Designing a minibinder for the BetR N-terminal domain

The surface in question belongs to a BetR N-terminal domain-containing protein, a transcription regulator from Nocardioidaceae. It brings together helices and loops from the beginning, later middle and end of the chain. The binder is a helical protein of 77 residues.

Target sequence: MLVGMNTFHAAAEAVAGEVRAEMARQRKTQAELATILGTTTATAGRRLDGSVPFDVVELCMVAGWLGTSPDRFTATLPTVAAS

Starting binder: KKKISEEEYFEAYKEIDKLFEEKLPEIDEDDEELIEALTQIASYFKPLILSAYENGRDDEALDTVIKMAKKIFGEED

A model of the two together, with the target as the first chain:
């Protein structure tokens, strides 16, 4: 049980890290992310720091905004699994 | 767009369990780090399915979650 919760948060943080990295590459801001998600800058921040995981629809919206697919953000999970 | 039905939710949840269970025999049971990582991945996708159902998302959301899971569990082409 506790292992499952820790595992989920680690995955959520890895996905958030990929989103942050891509936003940095494209010089996108947290405020712009909040606009795309239809939420506040504070709520967008909690997604980006991994404390609240992106839901699947939010990932699709982010991917469309950044010109990629949601699979890009989860592709690093196999790397974590292989480490 | 059609909202996810209860049946679609259960089928998607079972699909994640199936992918995880099919992957486990392919790995060395002594490789604890890999087993934990696969558990992490399964633990990530099941809450996404539940959230999509509870939030009234459409079946496209489920397709996306399953597609992502298949890529990670090695069922992708």
């Amino acid at each position: 049980m506790l292992v499952g919760m820790n595992t989920f948060h680690a995955a959520a943080e890895a996905v958030a890290g990929e989103v942050r990295a891509e936003m940095a590459r494209q010089r996108k801001t947290q405020a712009e992310l909040a606009t795309i998600l239809g939420t506040t800058t504070a709520t967008a921040g909690r997604r980006l720091d991994g404390s609240v995981p992106f839901d699947v629809v939010e990932l699709c919206m982010v991917a469309g905004w950044l010109g990629t697919s949601p699979d890009r953000f989860t592709a690093t999970l196999p790397t974590v699994a292989a480490s | 767009k059609k909202k996810i039905s209860e049946e679609e939710y259960f089928e998607a949840y079972k699909e994640i369990d199936k992918l995880f269970e099919e992957k486990l025999p392919e790995i060395d049971e002594d490789d604890e780090e890999l087993i934990e990582a696969l558990t992490q991945i399964a633990s990530y996708f099941k809450p996404l399915i539940l959230s999509a159902y509870e939030n009234g998302r459409d079946d496209e959301a489920l397709d996306t979650v399953i597609k992502m899971a298949k890529k990670i569990f090695g069922e992708e082409d």

Every structure and binding outcome here is a computational prediction, with no experiment behind it. Each step makes substitutions in the working design, meaning the best binder so far, and is compared with it. The starting binder has no reliably modelled position on the target.

Problem: Would L34M/K71L be considered an affinity-maturing change?

Solution: No, it is predicted to erode affinity. A leucine in the binder's second helix becomes a more flexible methionine, and a lysine in the third loses its charge. Neither version docks convincingly, so contacts cannot explain the loss. The starting binder stays.

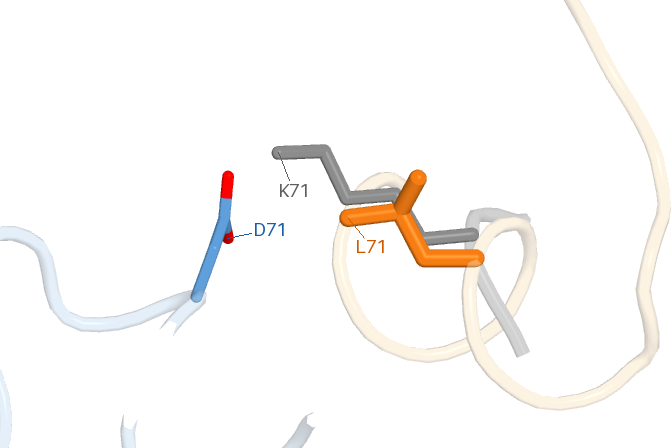
K71L near target Asp71, with the old side chain in gray, the new one in orange and target residues in blue. Here and below, any dashes link polar atoms that lie close in one sampled model; the discussion ignores those that don't recur across predictions.

Problem: Is the Y44I/K71R version a better binder than the working design?

Solution: No, it is modelled as a poorer one. The second helix trades an aromatic ring and hydroxyl for a smaller branched side chain, while the third keeps its positive charge. With the placement still uncertain, neither substitution can be singled out, and both are dropped.

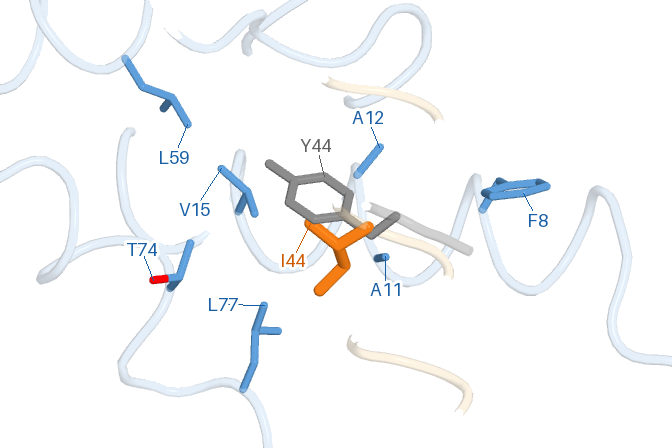
Y44I with target Phe8, Ala11, Val15 and Leu59.

Problem: Does E33Q/A37I make this a weaker binder?

Solution: Not weaker, just equivalent in the prediction. Removing a charge and adding hydrophobic bulk to the second helix leaves the binder without a settled position. The pair is not kept.

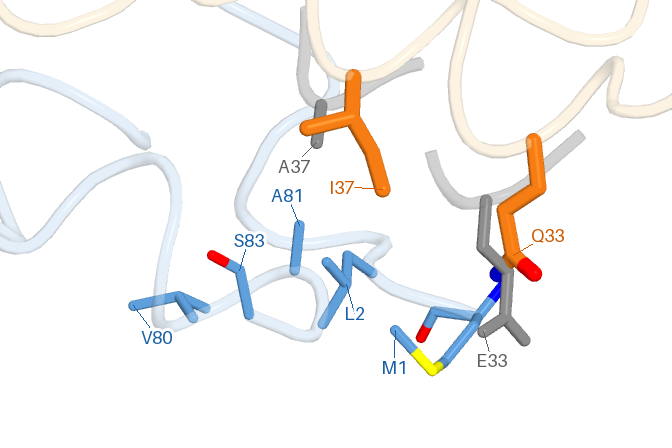
E33Q/A37I near target Met1, Leu2, Val80 and Ala81.

Problem: Does V65I strengthen the binder's hold on the target?

Solution: No, computed binding stays roughly where it was. Isoleucine adds just one carbon to this third-helix side chain, and no dependable interface emerges. Valine stays.

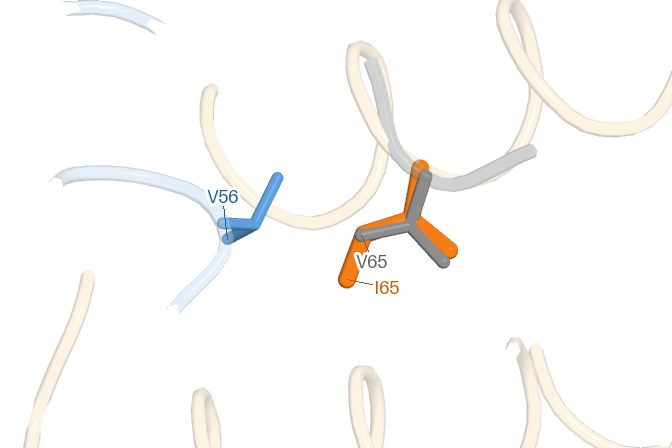
V65I beside target Val56.

Problem: Does the E33Q/R57Y variant gain or lose affinity?

Solution: It loses predicted affinity. The substitutions remove a negative charge from the second helix and a positive one from the following loop. There are no trustworthy contacts to say why this hurts, and the pair is discarded.

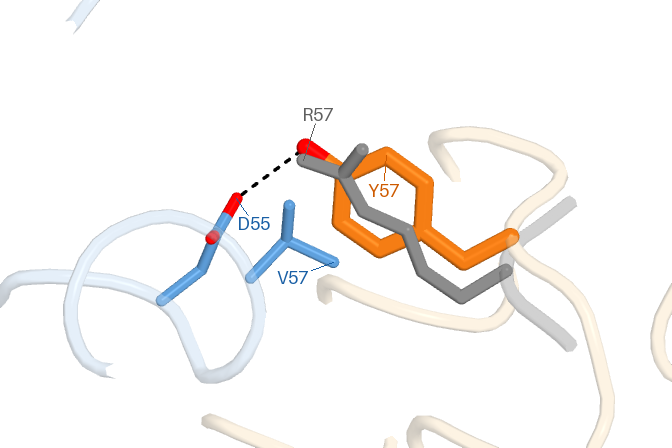
R57Y near target Asp55 and Val57.

Problem: Would E36Q/Q40Y count as affinity maturation?

Solution: No, modelled affinity falls. One turn of the second helix loses a charge and gains a bulky ring, but the docking remains too uncertain to suggest a cause. The working design is unchanged.

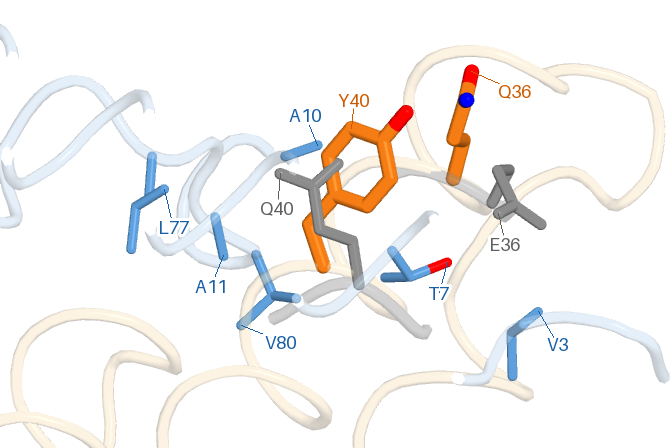
E36Q/Q40Y with target Thr7, Ala10, Ala11 and Val80.

Problem: Does M68F give a better binder than the working design?

Solution: No, a poorer one is predicted. A rigid ring in the third helix may be harder to accommodate than pliable methionine, though there is no reliable complex to check this against. Methionine stays.

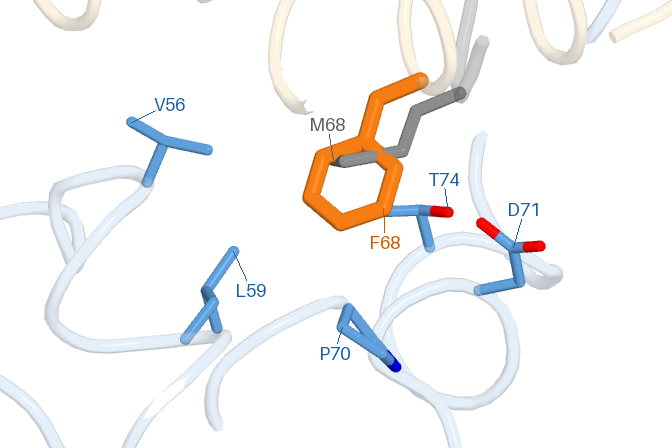
M68F among target Val56, Leu59, Pro70, Asp71 and Thr74.

Problem: Does P47F/K67D make the binder weaker?

Solution: Not weaker; far stronger, in fact, according to the prediction. The binder now takes up a well-defined position. Its new Phe47, in the second helix, lies against target Phe8 and Pro53, while its Asp67, in the third, makes no lasting contact with the target.

Phenylalanine suits those nonpolar rings, and replacing proline also restores a backbone hydrogen-bond donor to the helix. That makes P47F the likelier cause, although it is not tested alone. Both substitutions enter the working design.

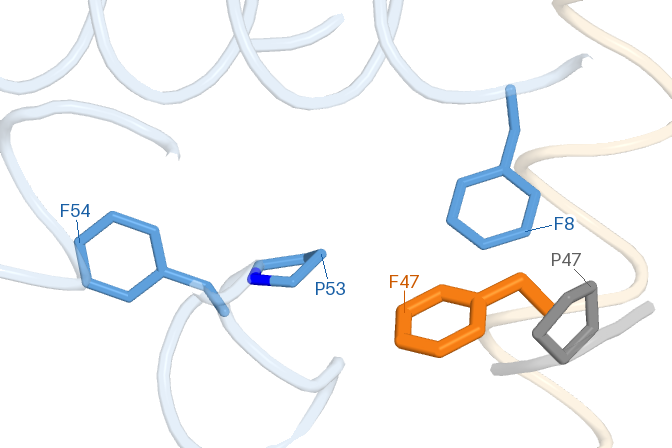
P47F with target Phe8, Pro53 and Phe54.

Problem: Does Q40N/I72A tighten the binder's grip?

Solution: No, computed binding gets weaker. In the second helix, binder Gln40 rests on target Thr7, whereas the shorter asparagine only grazes that region. In the third, binder Ile72 covers target Leu77 and Pro78, but alanine keeps only Pro78. Binder Asp67 also ends up near the like charge of target Asp71. Lost packing and repulsion could both contribute, and the pair is dropped.

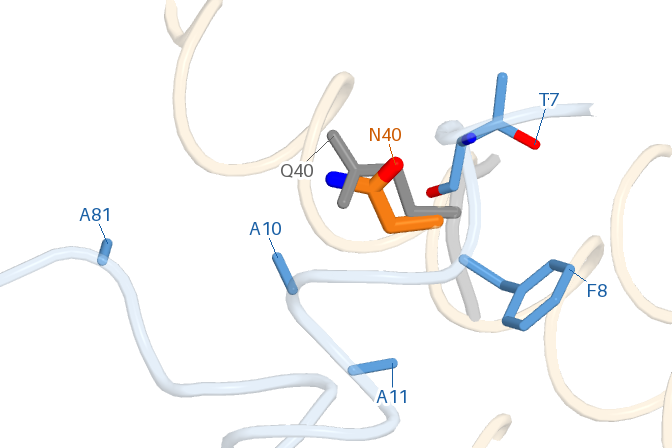
Q40N near target Thr7, Phe8, Ala10 and Ala11.

Problem: Does R57Y gain or lose affinity for the target?

Solution: Neither; predicted affinity is about the same. The binder's loop arginine forms a salt bridge with target Asp55 and leans on Val57. Tyrosine touches both and hydrogen-bonds to the aspartate instead. Elsewhere, binder Gln40 and Tyr44 gain hydrogen bonds to the target backbone, and binder Leu38 meets target Pro78. These gains may simply offset the lost charge pair. Arginine stays.

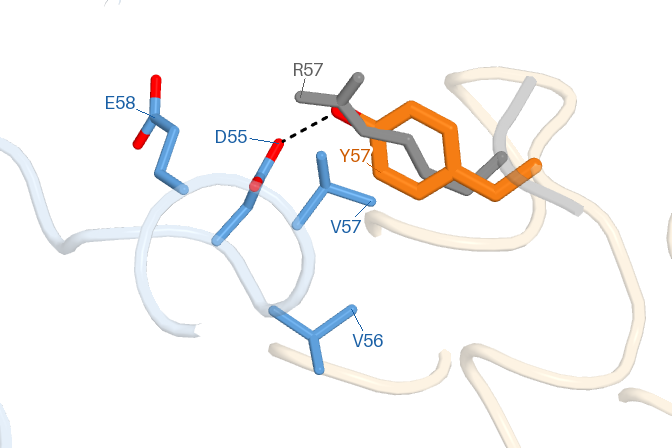
R57Y with target Asp55, Val56, Val57 and Glu58.

Problem: Is E33D/A61E an affinity-maturing change?

Solution: No, modelled affinity stays flat. Binder residue 33 only brushes target Ala82 with either acid. In the third helix, the longer Glu61 packs on target Val57, which alanine hardly reaches. Other contacts reshuffle: binder Gln40 shifts from target Thr7 to Phe8 and the His9 backbone, while binder Asn55 loses its hydrogen bond to target Asp55. The changes appear to cancel, and neither substitution is kept.

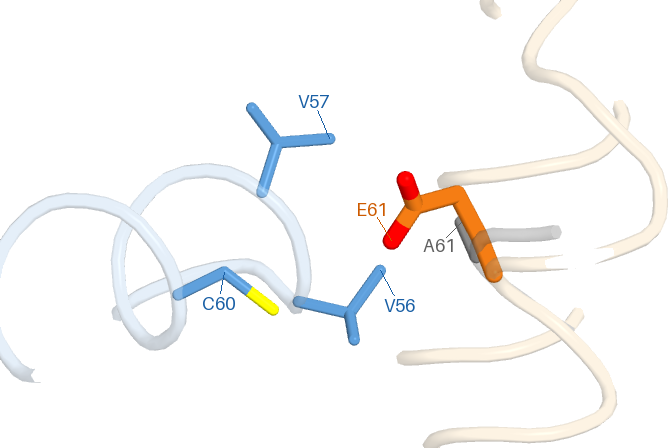
A61E beside target Val56, Val57 and Cys60.

Problem: Is the T39I version a better binder than the working design?

Solution: No, the prediction puts them on par. Although this position lies in the binder's second helix, neither side chain makes steady contact with the target, so the added hydrophobicity presumably has nothing to act on. Threonine stays.

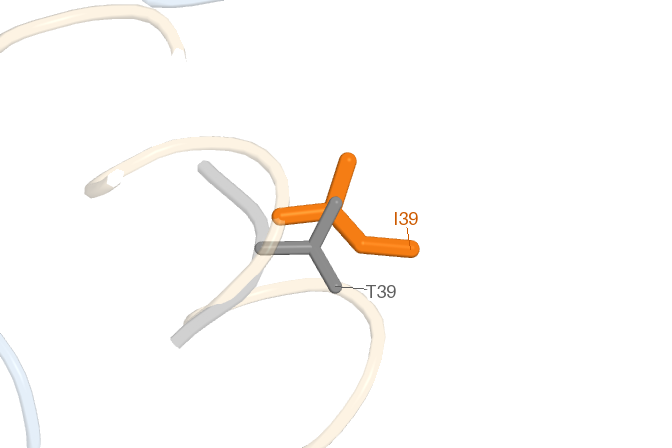
T39I, with no target residue close enough to draw.

Problem: Does I41L/S43G/N55K/R57Y weaken the binder?

Solution: No, it is predicted to be stronger. In the second helix, Leu41 keeps isoleucine's contacts with target Leu77 and Pro78, while Gly43 gives up serine's packing on target Thr7 and only skims Phe8. At the helix's end, Lys55 turns a hydrogen bond with target Asp55 into a salt bridge. The binder's Tyr57 hydrogen-bonds to that same aspartate and spreads over target Val56 and Val57. Binder Leu34, Ala37 and Gln40 also gain packing.

R57Y alone made little difference, so one reading is that lysine takes over arginine's charge pairing while tyrosine adds coverage. The credit belongs to the set, and all four are carried forward.

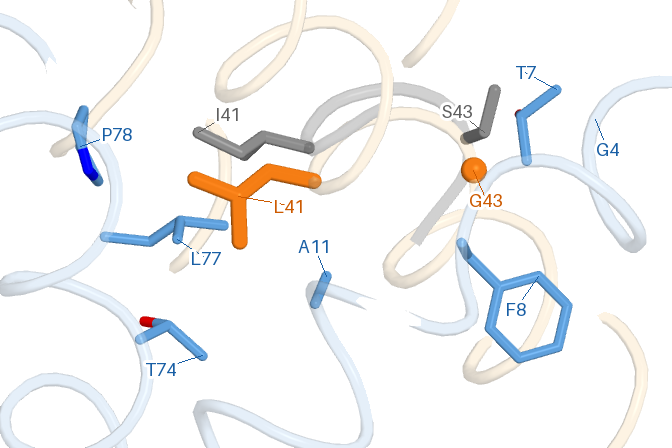
I41L/S43G with target Thr7, Phe8, Leu77 and Pro78.

Problem: Does Y44E/L48F strengthen the hold on the target?

Solution: No, predicted binding gets far weaker, and the binder loses its defined position. Both residues sit in the second helix. Binder Tyr44 had nestled among target Phe8, Ala11, Ala12, Val15 and Leu59, with a hydrogen bond to the Phe54 backbone, and binder Leu48 had rested on target Asp55 and Val56. Burying glutamate in that nonpolar pocket is probably costly, and phenylalanine may crowd the leucine's site. Both are rejected.

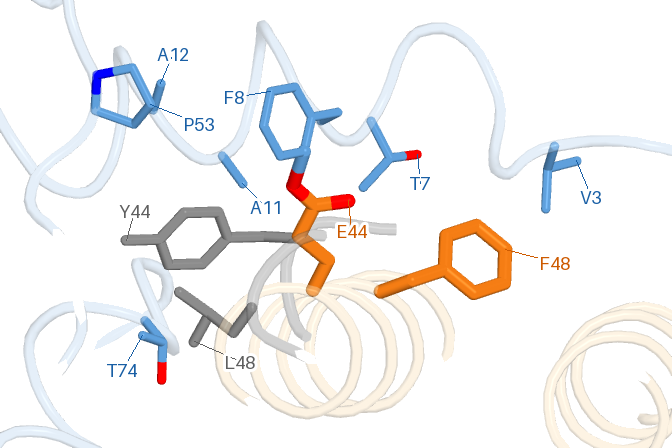
Y44E/L48F near target Phe8, Ala11, Ala12 and Pro53.

Problem: Does the L41M variant gain or lose affinity?

Solution: It gains computed affinity. Leucine at this second-helix position touches target Leu77 and Pro78. Methionine keeps Pro78 and exchanges Leu77 for Ala11 and Thr74, linking the target's first helix to its C-terminal region. Binder Glu33, Glu36 and Ala37 pick up contacts along the target's tail, while binder Leu34 and Ile72 leave Pro78. The longer, unbranched side chain probably fits this gap better. Met41 joins the working design.

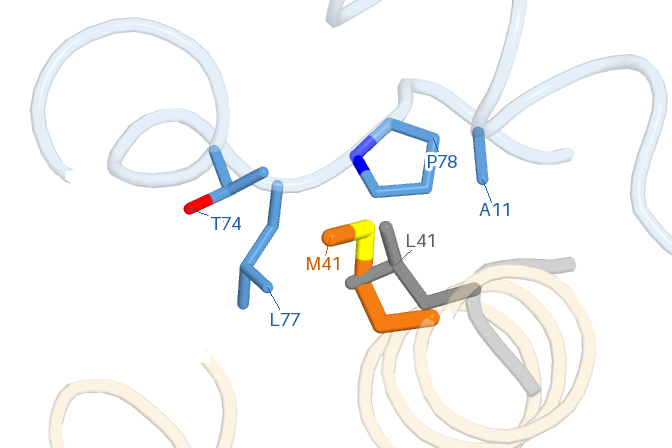
L41M among target Ala11, Thr74, Leu77 and Pro78.

Problem: Would E22K/Q40N mature the binder's affinity?

Solution: No, it erodes affinity in the model. Position 22, in the binder's first helix, has no steady target contact with either charge. Binder Gln40, however, now hydrogen-bonds to the backbone of target Thr7, His9, Ala10 and Ala11, and packs on Phe8, Ala10 and Pro78. Asparagine manages only a hydrogen bond to Thr7, and several binder contacts with the target's tail disappear. The shorter reach is the likely problem, and the pair is dropped.

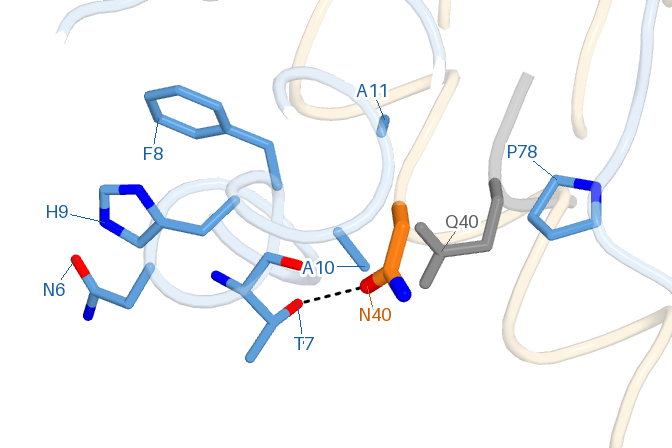
Q40N with target Thr7, Phe8, His9, Ala10 and Ala11.

Problem: Is E32I/M41H/L48N/Y57H a better binder than the working design?

Solution: No, it is predicted to be far poorer. In the second helix, Ile32 loses glutamate's faint touch on target Ala82. Binder His41 still packs on target Ala11 and Pro78 and adds backbone hydrogen bonds to Thr74 and Thr76. Binder Asn48 keeps leucine's partners and bonds to the target's Val56 backbone. In the loop, His57 retains target Val57 but loses Asp55 and Val56.

The contacts alone do not explain so large a fall. Polar groups must shed water to enter nonpolar sites, and the new hydrogen bonds may not repay that cost. None of the four is kept.

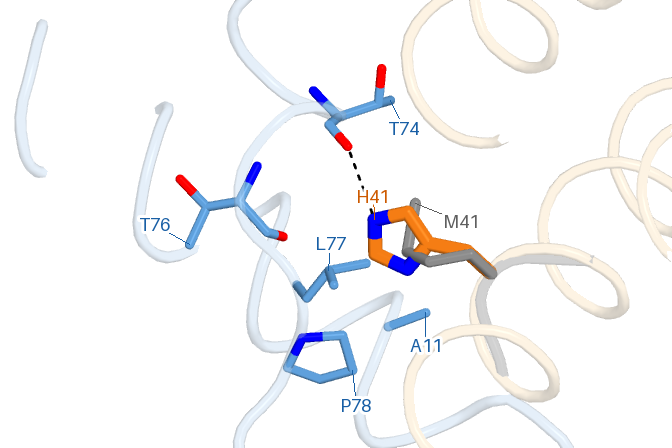
M41H with target Ala11, Thr74, Thr76, Leu77 and Pro78.

Problem: Does Q40N/I66M make this a weaker binder?

Solution: Yes, a weaker one is expected. Position 66, in the binder's third helix, has no lasting target contact before or after. Binder Asn40 merely packs on target Ala11, without glutamine's backbone hydrogen bonds, and contacts with target Pro78, Val80 and Ala82 fall away again. Q40N is never tested alone, but it loses with three different partners, which points to side-chain length. The working design stands.

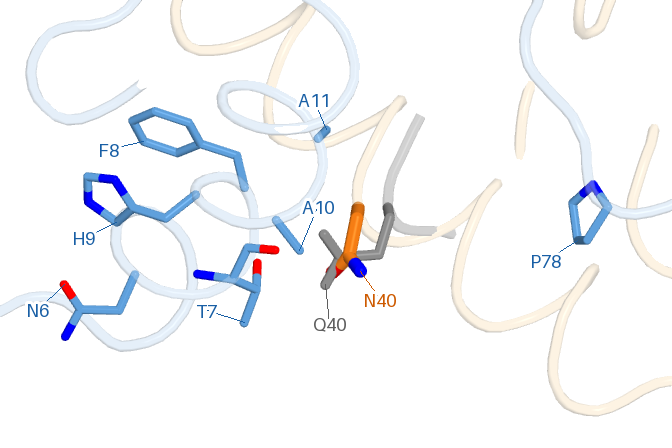
Q40N near target Thr7, His9, Ala10, Ala11 and Pro78.

The best design overall carries I41M/S43G/P47F/N55K/R57Y/K67D. It is predicted to bind far better than the start, with a confidently modelled interface.

Final binder: KKKISEEEYFEAYKEIDKLFEEKLPEIDEDDEELIEALTQMAGYFKFLILSAYEKGYDDEALDTVIDMAKKIFGEED

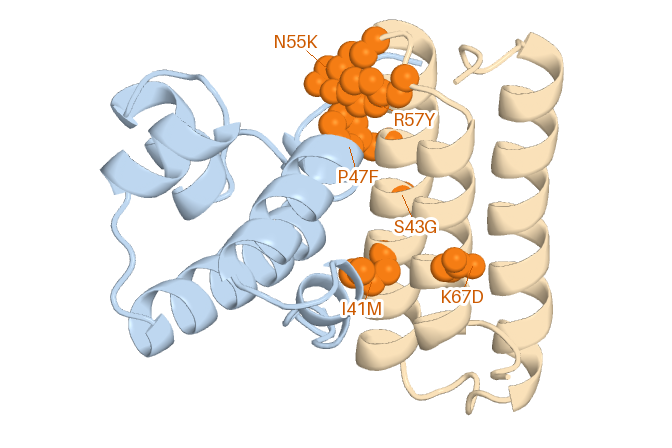
The final complex, with the target in pale blue, the binder in pale orange and side chains that differ from the start as orange spheres.

Against this target, the predictions favor a helix with a nonpolar, partly aromatic center. Binder Tyr44 fills the pocket around target Phe8, Ala11, Val15 and Leu59, Phe47 covers target Phe8 and Pro53, and Leu48 meets target Val56. At binder position 41, flexible methionine is preferred to leucine. At position 40, glutamine seems to have the length needed to hydrogen-bond along the target backbone from Thr7 to Ala11.

At the edge, target Asp55 is well served by a positive charge and a hydrogen-bonding aromatic, here binder Lys55 and Tyr57. The third helix adds support: binder Thr64 and Val65 rest on target Val56, Met68 and Ile72 reach target Thr74, and Lys71 pairs with target Asp71.

The predictions argue against shortening binder Gln40, putting phenylalanine at 68, or bringing charged or strongly polar side chains into 41, 44 and 48, though most of that evidence comes from combined substitutions. They also suggest little reward for adding hydrophobic bulk where it cannot reach the target.